Q: What chemical problem does this site pose?

A: The target, an AMP-dependent synthetase/ligase domain-containing protein from Aeromicrobium, mixes greasy helical surfaces with acidic and polar groups. A binder must cover the grease without leaving buried polar atoms unpartnered. Every structure and binding effect here is a computed estimate, plausible but unmeasured.

Q: The target sequence is: MTSLVFRLLDHHVISGLADDLAVADDRGTVSYAQLLHESACIAAGLHHMGVDAGTAIVLDGLHGRDLVTAVTACARIGAVPAASGDFRLVGSPPVLHAPGTEVTWDVLDKAGRTEPHTAPDRDEEGYEPTLRASYGTIIETLESGGTVQAH

The starting minibinder is: LDNFELTPEEALEIAKKVMEVAEELLGEKAEGGRKFIYAFIETAKKHGEKIPVKNLKAVVRAALPPGYEDLYDYVTDKEAEEVKRRR

Predicted structure:
Amino acid sequence: MTSLVFRLLDHHVISGLADDLAVADDRGTVSYAQLLHESACIAAGLHHMGVDAGTAIVLDGLHGRDLVTAVTACARIGAVPAASGDFRLVGSPPVLHAPGTEVTWDVLDKAGRTEPHTAPDRDEEGYEPTLRASYGTIIETLESGGTVQAH
Amino acid sequence: LDNFELTPEEALEIAKKVMEVAEELLGEKAEGGRKFIYAFIETAKKHGEKIPVKNLKAVVRAALPPGYEDLYDYVTDKEAEEVKRRR
Repeated sequence: MTSLVFRLLDHHVISGLADDLAVADDRGTVSYAQLLHESACIAAGLHHMGVDAGTAIVLDGLHGRDLVTAVTACARIGAVPAASGDFRLVGSPPVLHAPGTEVTWDVLDKAGRTEPHTAPDRDEEGYEPTLRASYGTIIETLESGGTVQAH
Repeated sequence: LDNFELTPEEALEIAKKVMEVAEELLGEKAEGGRKFIYAFIETAKKHGEKIPVKNLKAVVRAALPPGYEDLYDYVTDKEAEEVKRRR
């Protein structure tokens, strides 16, 4: 049994789609290899800030590649997008609001680049249906090896 | 050569050579990329998957600071040719 994020990203990069486009948005395009790396970096940045498996995180006002990266980073950690909580990733460009501090997207990325987060071997029970309920179009597109059109 | 499939062990051998070059050029700034590239190869190993050379190149380019992509591709290609010759 494989994790959701492995099937969305890692498998595609391993199996031949590494340079294929995962996202097309107003800023251009992002390949599967780029999305894999960026989601691992943002996941590690969030994890350094205290976001763990099961942690509720609000995603508000994100779009384009930033939304796709945030959703897949959540899948990499096991963080649960939610309507409310102590961790909130807000706006464009995104800013993380965490207990006692605020951290920009660029700082999350730079921090996470030192030790990017690896995909889990498997998900916690019920994780995949929960994420699909909120981000089904993104998940179905990436699962098929397609390009998320996020203009 | 890009479609030549590497075992995880062969990909790691090649990645180590790429990382020797990257560490010489970038010092400690290459460490995060090394960790990511090695974890990616370990993931492929856990799933019994081979890695086409073009995908290893794409992962290396994504993981390392920009500026030396052509050099990393060159090193990867040279090492992959040696692997292919041994088979």

How do they meet?

A: The binder's second helix lays F36 and F40 across the target's helices, while K35 and K46 pair with acids. Its third helix adds hydrogen bonds through N55. Each candidate makes replacements in the parent sequence, the best binder so far.

Q: Is K to N at position 46, A to R at 62 and A to V at 63 predicted to bind worse than the parent sequence?

A: Yes, far worse. Neutral N46 loses the salt bridge to target D121. On the third helix, R62 gives up target A33 and a backbone hydrogen bond to H37, probably outweighing V63's closer contact with that histidine.

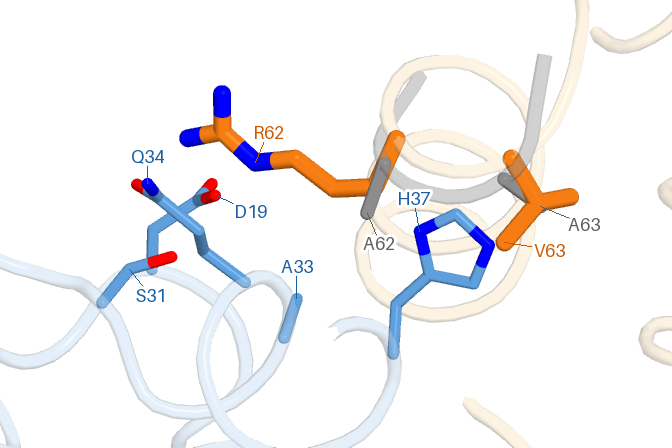
A to R at 62 and A to V at 63 near target A33, Q34 and H37, with old side chains gray, new ones orange and target residues blue. The close-ups each come from a single predicted structure, whose polar contacts are dashed; the description keeps to bonds found in a majority of the models.

Q: G to P at position 32 and K to P at 50: good or bad for predicted binding?

A: Very bad, with no reliable placement on the target. Originally, helical G32 grazes target R113, T114 and P116, and loop residue K50 grazes I14. Proline restricts the backbone, so either replacement might distort the binder.

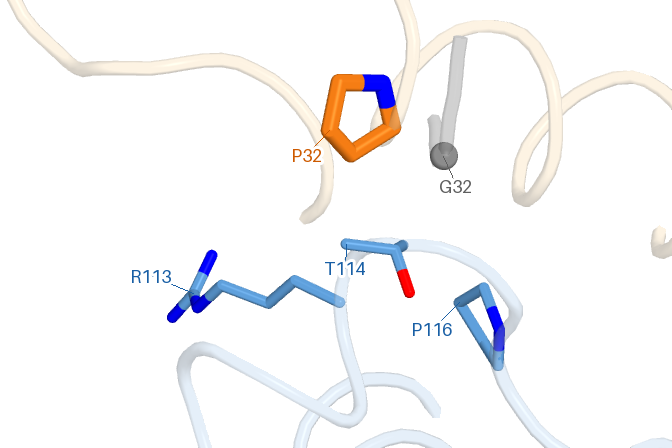
G to P at 32, with target R113, T114 and P116.

Q: A to Q at position 58 and A to P at 63: keep or toss?

A: Toss; predicted binding worsens sharply. Q58 reaches past target A18 to D19, but binder R61 loses its salt bridge there. P63 meets target H37, yet may strain the third helix.

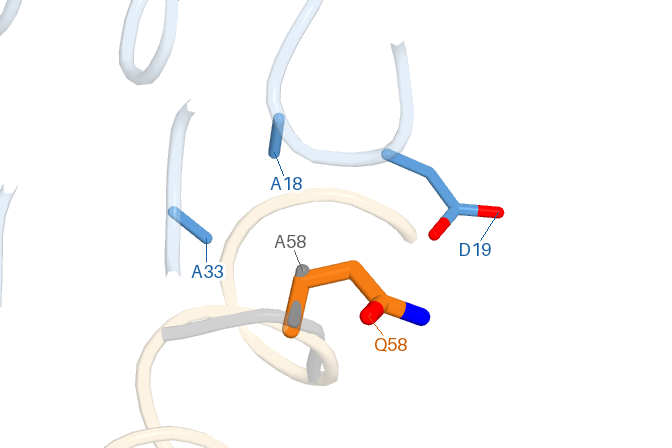
A to Q at 58, with target A18 and D19.

Q: Is F to H at position 40, A to I at 44 and A to R at 62 a predicted improvement?

A: No, a large step backward, with no dependable bound arrangement. Binder F40 normally covers target V13, I14 and L36, and A44 adjoins I14. Polar histidine may suit that patch poorly, while both enlarged alanine positions could crowd the interface.

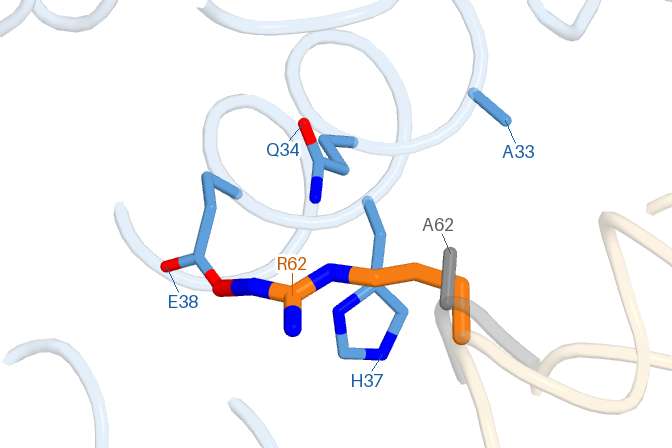
A to R at 62, with target A33, Q34 and H37.

Q: Does V to A at position 59 with A to D at 62 weaken predicted binding?

A: Yes, greatly. A59 loses valine's light touch on target V13 and A33, and binder A58 leaves A18. D62 keeps alanine's contacts, but perhaps pays for partly burying a charge.

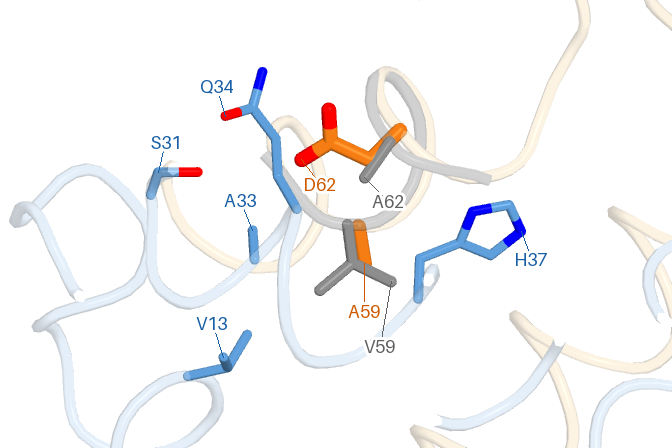
V to A at 59 and A to D at 62, with target V13, A33 and H37.

Q: K to G at position 35, F to M at 36 and A to S at 63: good idea or bad?

A: Bad; predicted affinity plunges. G35 surrenders the salt bridge to target E115, and S63 adds little. M36 loses target A40, while binder F40 slips off L36, suggesting that the phenylalanines work together.

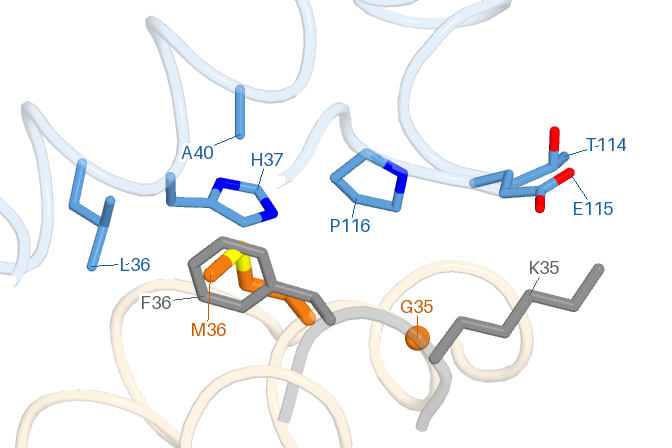
K to G at 35 and F to M at 36, with target L36, A40 and E115.

Q: Keep or toss F to Q at position 36, F to L at 40 and K to R at 46?

A: Toss; modelled binding is much weaker. R46 preserves the salt bridge, and Q36 hydrogen-bonds to target H37. But Q36 abandons target L36 and A40, and L40 abandons V13 and L36, leaving greasy surface less covered.

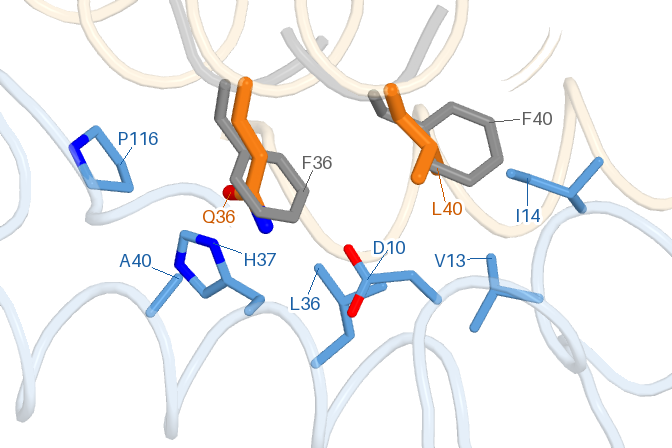
F to Q at 36 and F to L at 40, with target V13, L36 and H37.

Q: Should K to H at position 54 with A to Y at 63 improve on the parent sequence?

A: No, it is predicted to be far worse. Position 54 still only brushes target G16. Y63 hydrogen-bonds to target A33's backbone, but binder F40 leaves L36 and A62 loses its bond to H37. The bulky ring may shift the binder.

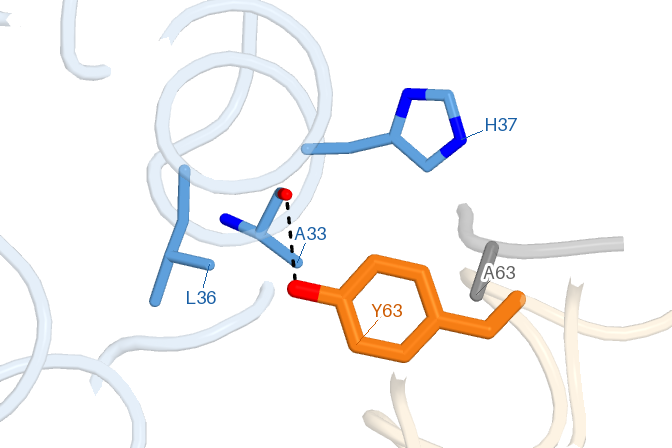
A to Y at 63, with target A33, L36 and H37.

Q: Is the candidate with K to H at position 35 and H to M at 47 worse?

A: Yes, predicted binding falls. Mostly neutral H35 touches target E115 without a salt bridge. M47 keeps target F6 and adds M1, but the binder's F36 and F40 both lose some contact.

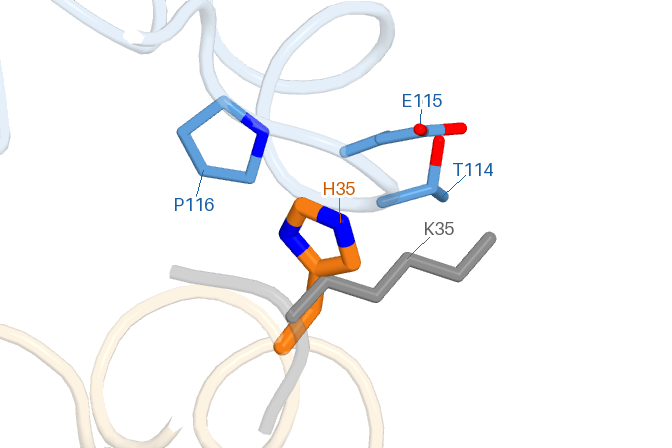
K to H at 35, with target E115.

Q: T to I at position 43 and N to Y at 55: good or bad?

A: Very bad in the prediction, which finds no convincing docking. Binder T43 ordinarily rests against target F6, and N55 hydrogen-bonds to the backbone of V13 and I14. Tyrosine probably cannot reproduce that compact amide's fit.

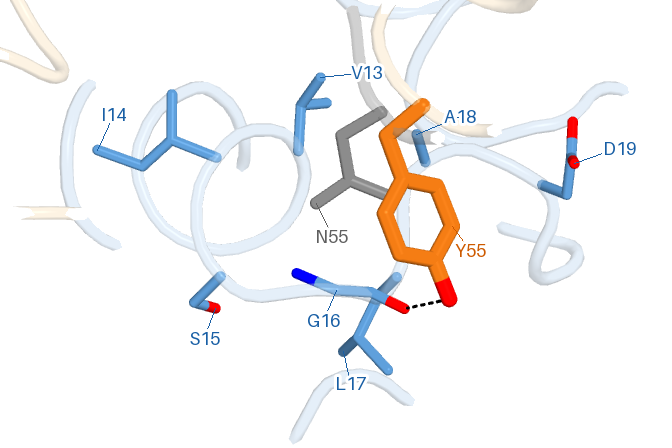
N to Y at 55, with target V13, I14 and G16.

Q: G to D at position 33, F to I at 40 and A to Q at 63: keep or toss?

A: Toss; expected binding drops steeply. Branched I40 retains target L36 but misses V13 and I14, and binder K35 loses E115. D33 merely skims the target, and Q63's new hydrogen bond to H37 apparently cannot compensate.

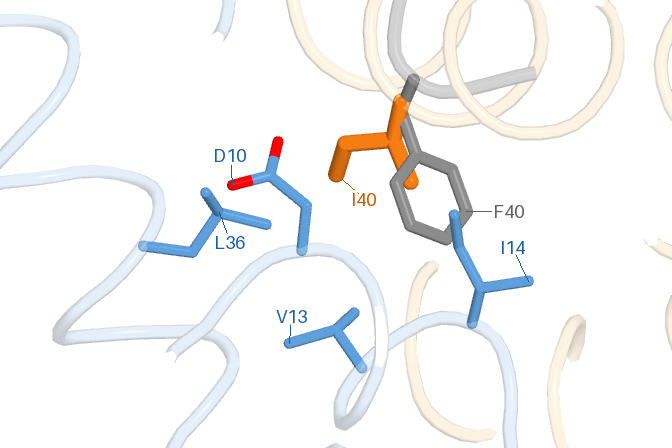
F to I at 40, with target V13, I14 and L36.

Q: Is G to P at position 32, R to K at 34 and E to L at 49 an improvement?

A: Yes, a predicted improvement, and it becomes the parent sequence. P32 settles against target T114, while position 34 still has no lasting contact. In the loop, L49 gives up a hydrogen bond to target H11 but offers I14 a greasy partner, plausibly a better match. Binder K46's salt bridge disappears. Credit cannot be divided, though proline's acceptability here casts suspicion on the earlier proline at 50.

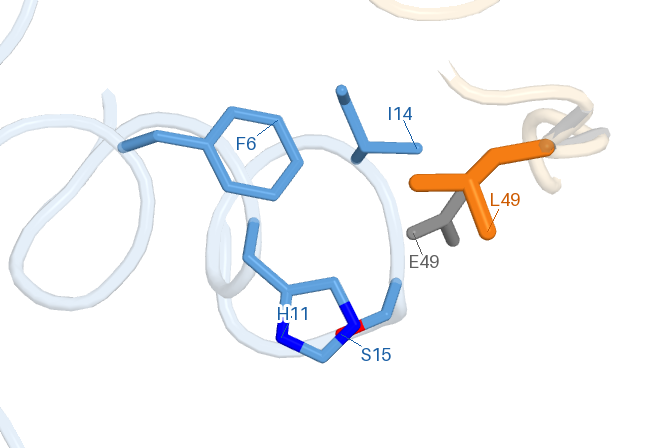
E to L at 49, with target H11 and I14.

Q: Does F to H at position 36 with F to N at 40 bind worse?

A: Yes, far worse by prediction, with no trustworthy placement. Both rings covering the target's hydrophobic patch, from V13 to A40, become smaller polar groups, probably costlier to bury.

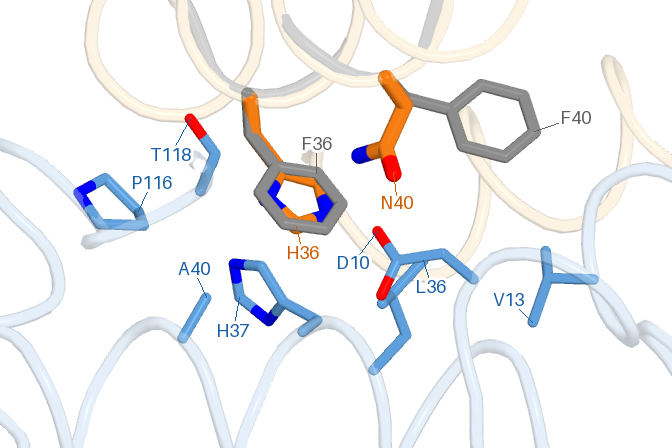
F to H at 36 and F to N at 40, laid onto the parent sequence's pose, with target V13, L36 and H37.

Q: A to S at position 44, H to F at 47 and N to Q at 55: good or bad?

A: Bad; predicted affinity drops. Longer Q55 keeps the hydrogen bond to target V13 but loses that to I14, whose greasy side chain now meets polar S44. F47's added contact with target T2 and binder K46's restored salt bridge seem insufficient.

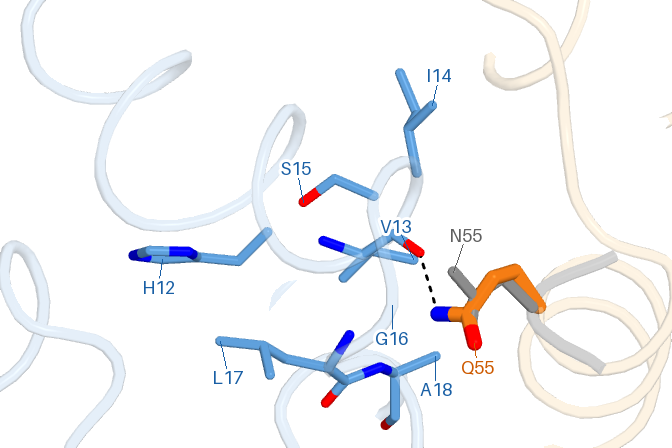
N to Q at 55, with target V13 and I14.

Q: A to N at position 39 and A to V at 62: keep or toss?

A: Keep; predicted binding improves, making this the parent sequence. On the second helix, N39 retains target T118 and adds a hydrogen bond to P116's backbone. V62 trades its backbone bond for contact spanning target A33, Q34 and H37. Binder K46 regains D121, although A58 leaves A18. Either replacement could be responsible.

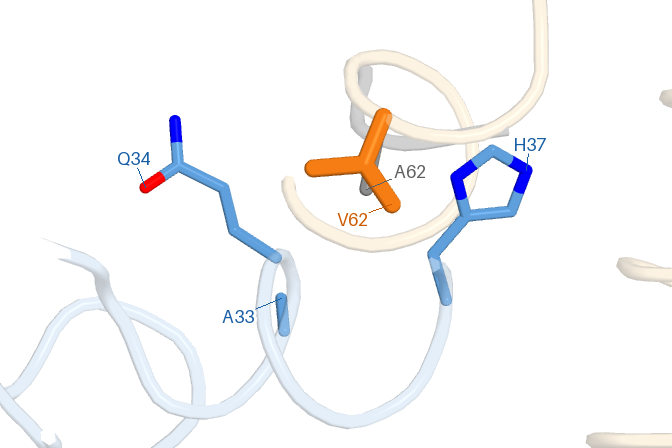
A to V at 62, with target A33, Q34 and H37.

Q: Does F to M at position 36 with L to N at 49 advance on the parent sequence?

A: No, a large predicted step backward. Flexible M36 again misses target A40, and binder F40 again leaves L36. N49 still touches target I14, but with a polar group.

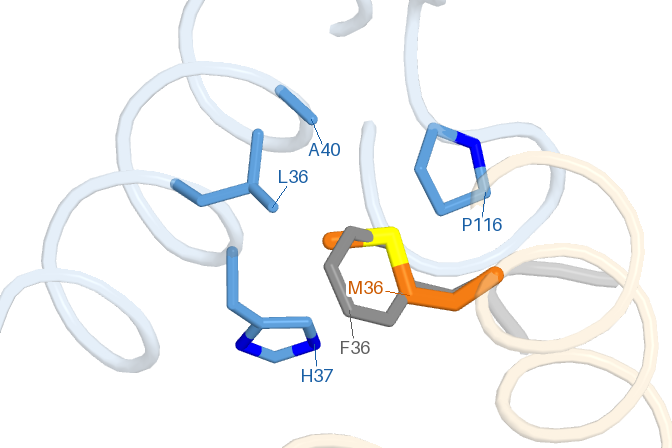
F to M at 36, with target L36, H37 and A40.

Q: Is K to E at position 35, F to Q at 40 and L to F at 49 worse?

A: Yes, modelled binding is far weaker. E35 loses target E115 and T114, plausibly through charge repulsion, and binder N39 loses its hydrogen bond. Q40 hardly reaches the greasy patch. F49 adds target F6 and H11 without rescuing the candidate.

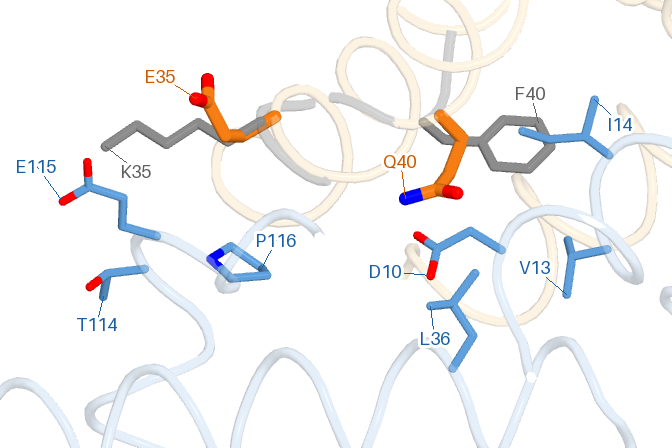
K to E at 35 and F to Q at 40, with target I14, L36 and E115.

Q: H to F at position 47, K to F at 54 and A to T at 63: good or bad?

A: Bad; predicted affinity falls sharply. F47 adds target T2, F54 leans on G16, and T63 meets H37 while binder V62 loses it. These contacts do not readily explain so large a drop.

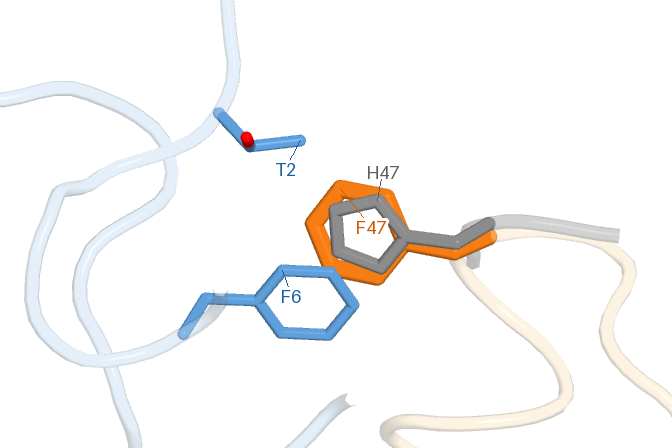
H to F at 47, with target T2 and F6.

Q: Which design comes out best?

A: The one carrying P32, K34, N39, L49 and V62, predicted to bind far better than the start, with a confidently modelled interface: LDNFELTPEEALEIAKKVMEVAEELLGEKAEPGKKFIYNFIETAKKHGLKIPVKNLKAVVRVALPPGYEDLYDYVTDKEAEEVKRRR

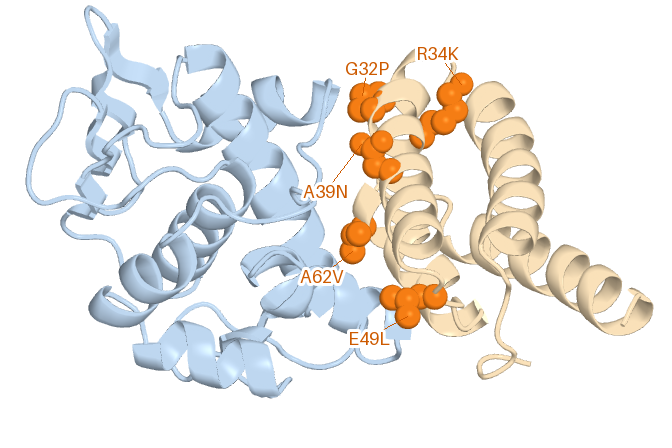
The whole final complex, with the target pale blue, the binder pale orange and side chains differing from the start as orange spheres.

Q: What does this target want from a binder?

A: The predictions favor phenylalanines at binder positions 36 and 40, covering target V13, I14, L36 and A40. Around them, they favor lysine at 35 for target E115, and short amides at 39 and 55 for exposed target backbone. Leucine at 49 and valine at 62 supply modest hydrophobic contact, while T43 and H47 cover target F6 and K46 pairs with D121.

They disfavor replacing either phenylalanine, removing the positive charge at 35, enlarging 55, putting charge at 62 or changing the alanine at 63. Because the replacements all come in combinations, these preferences remain inferences.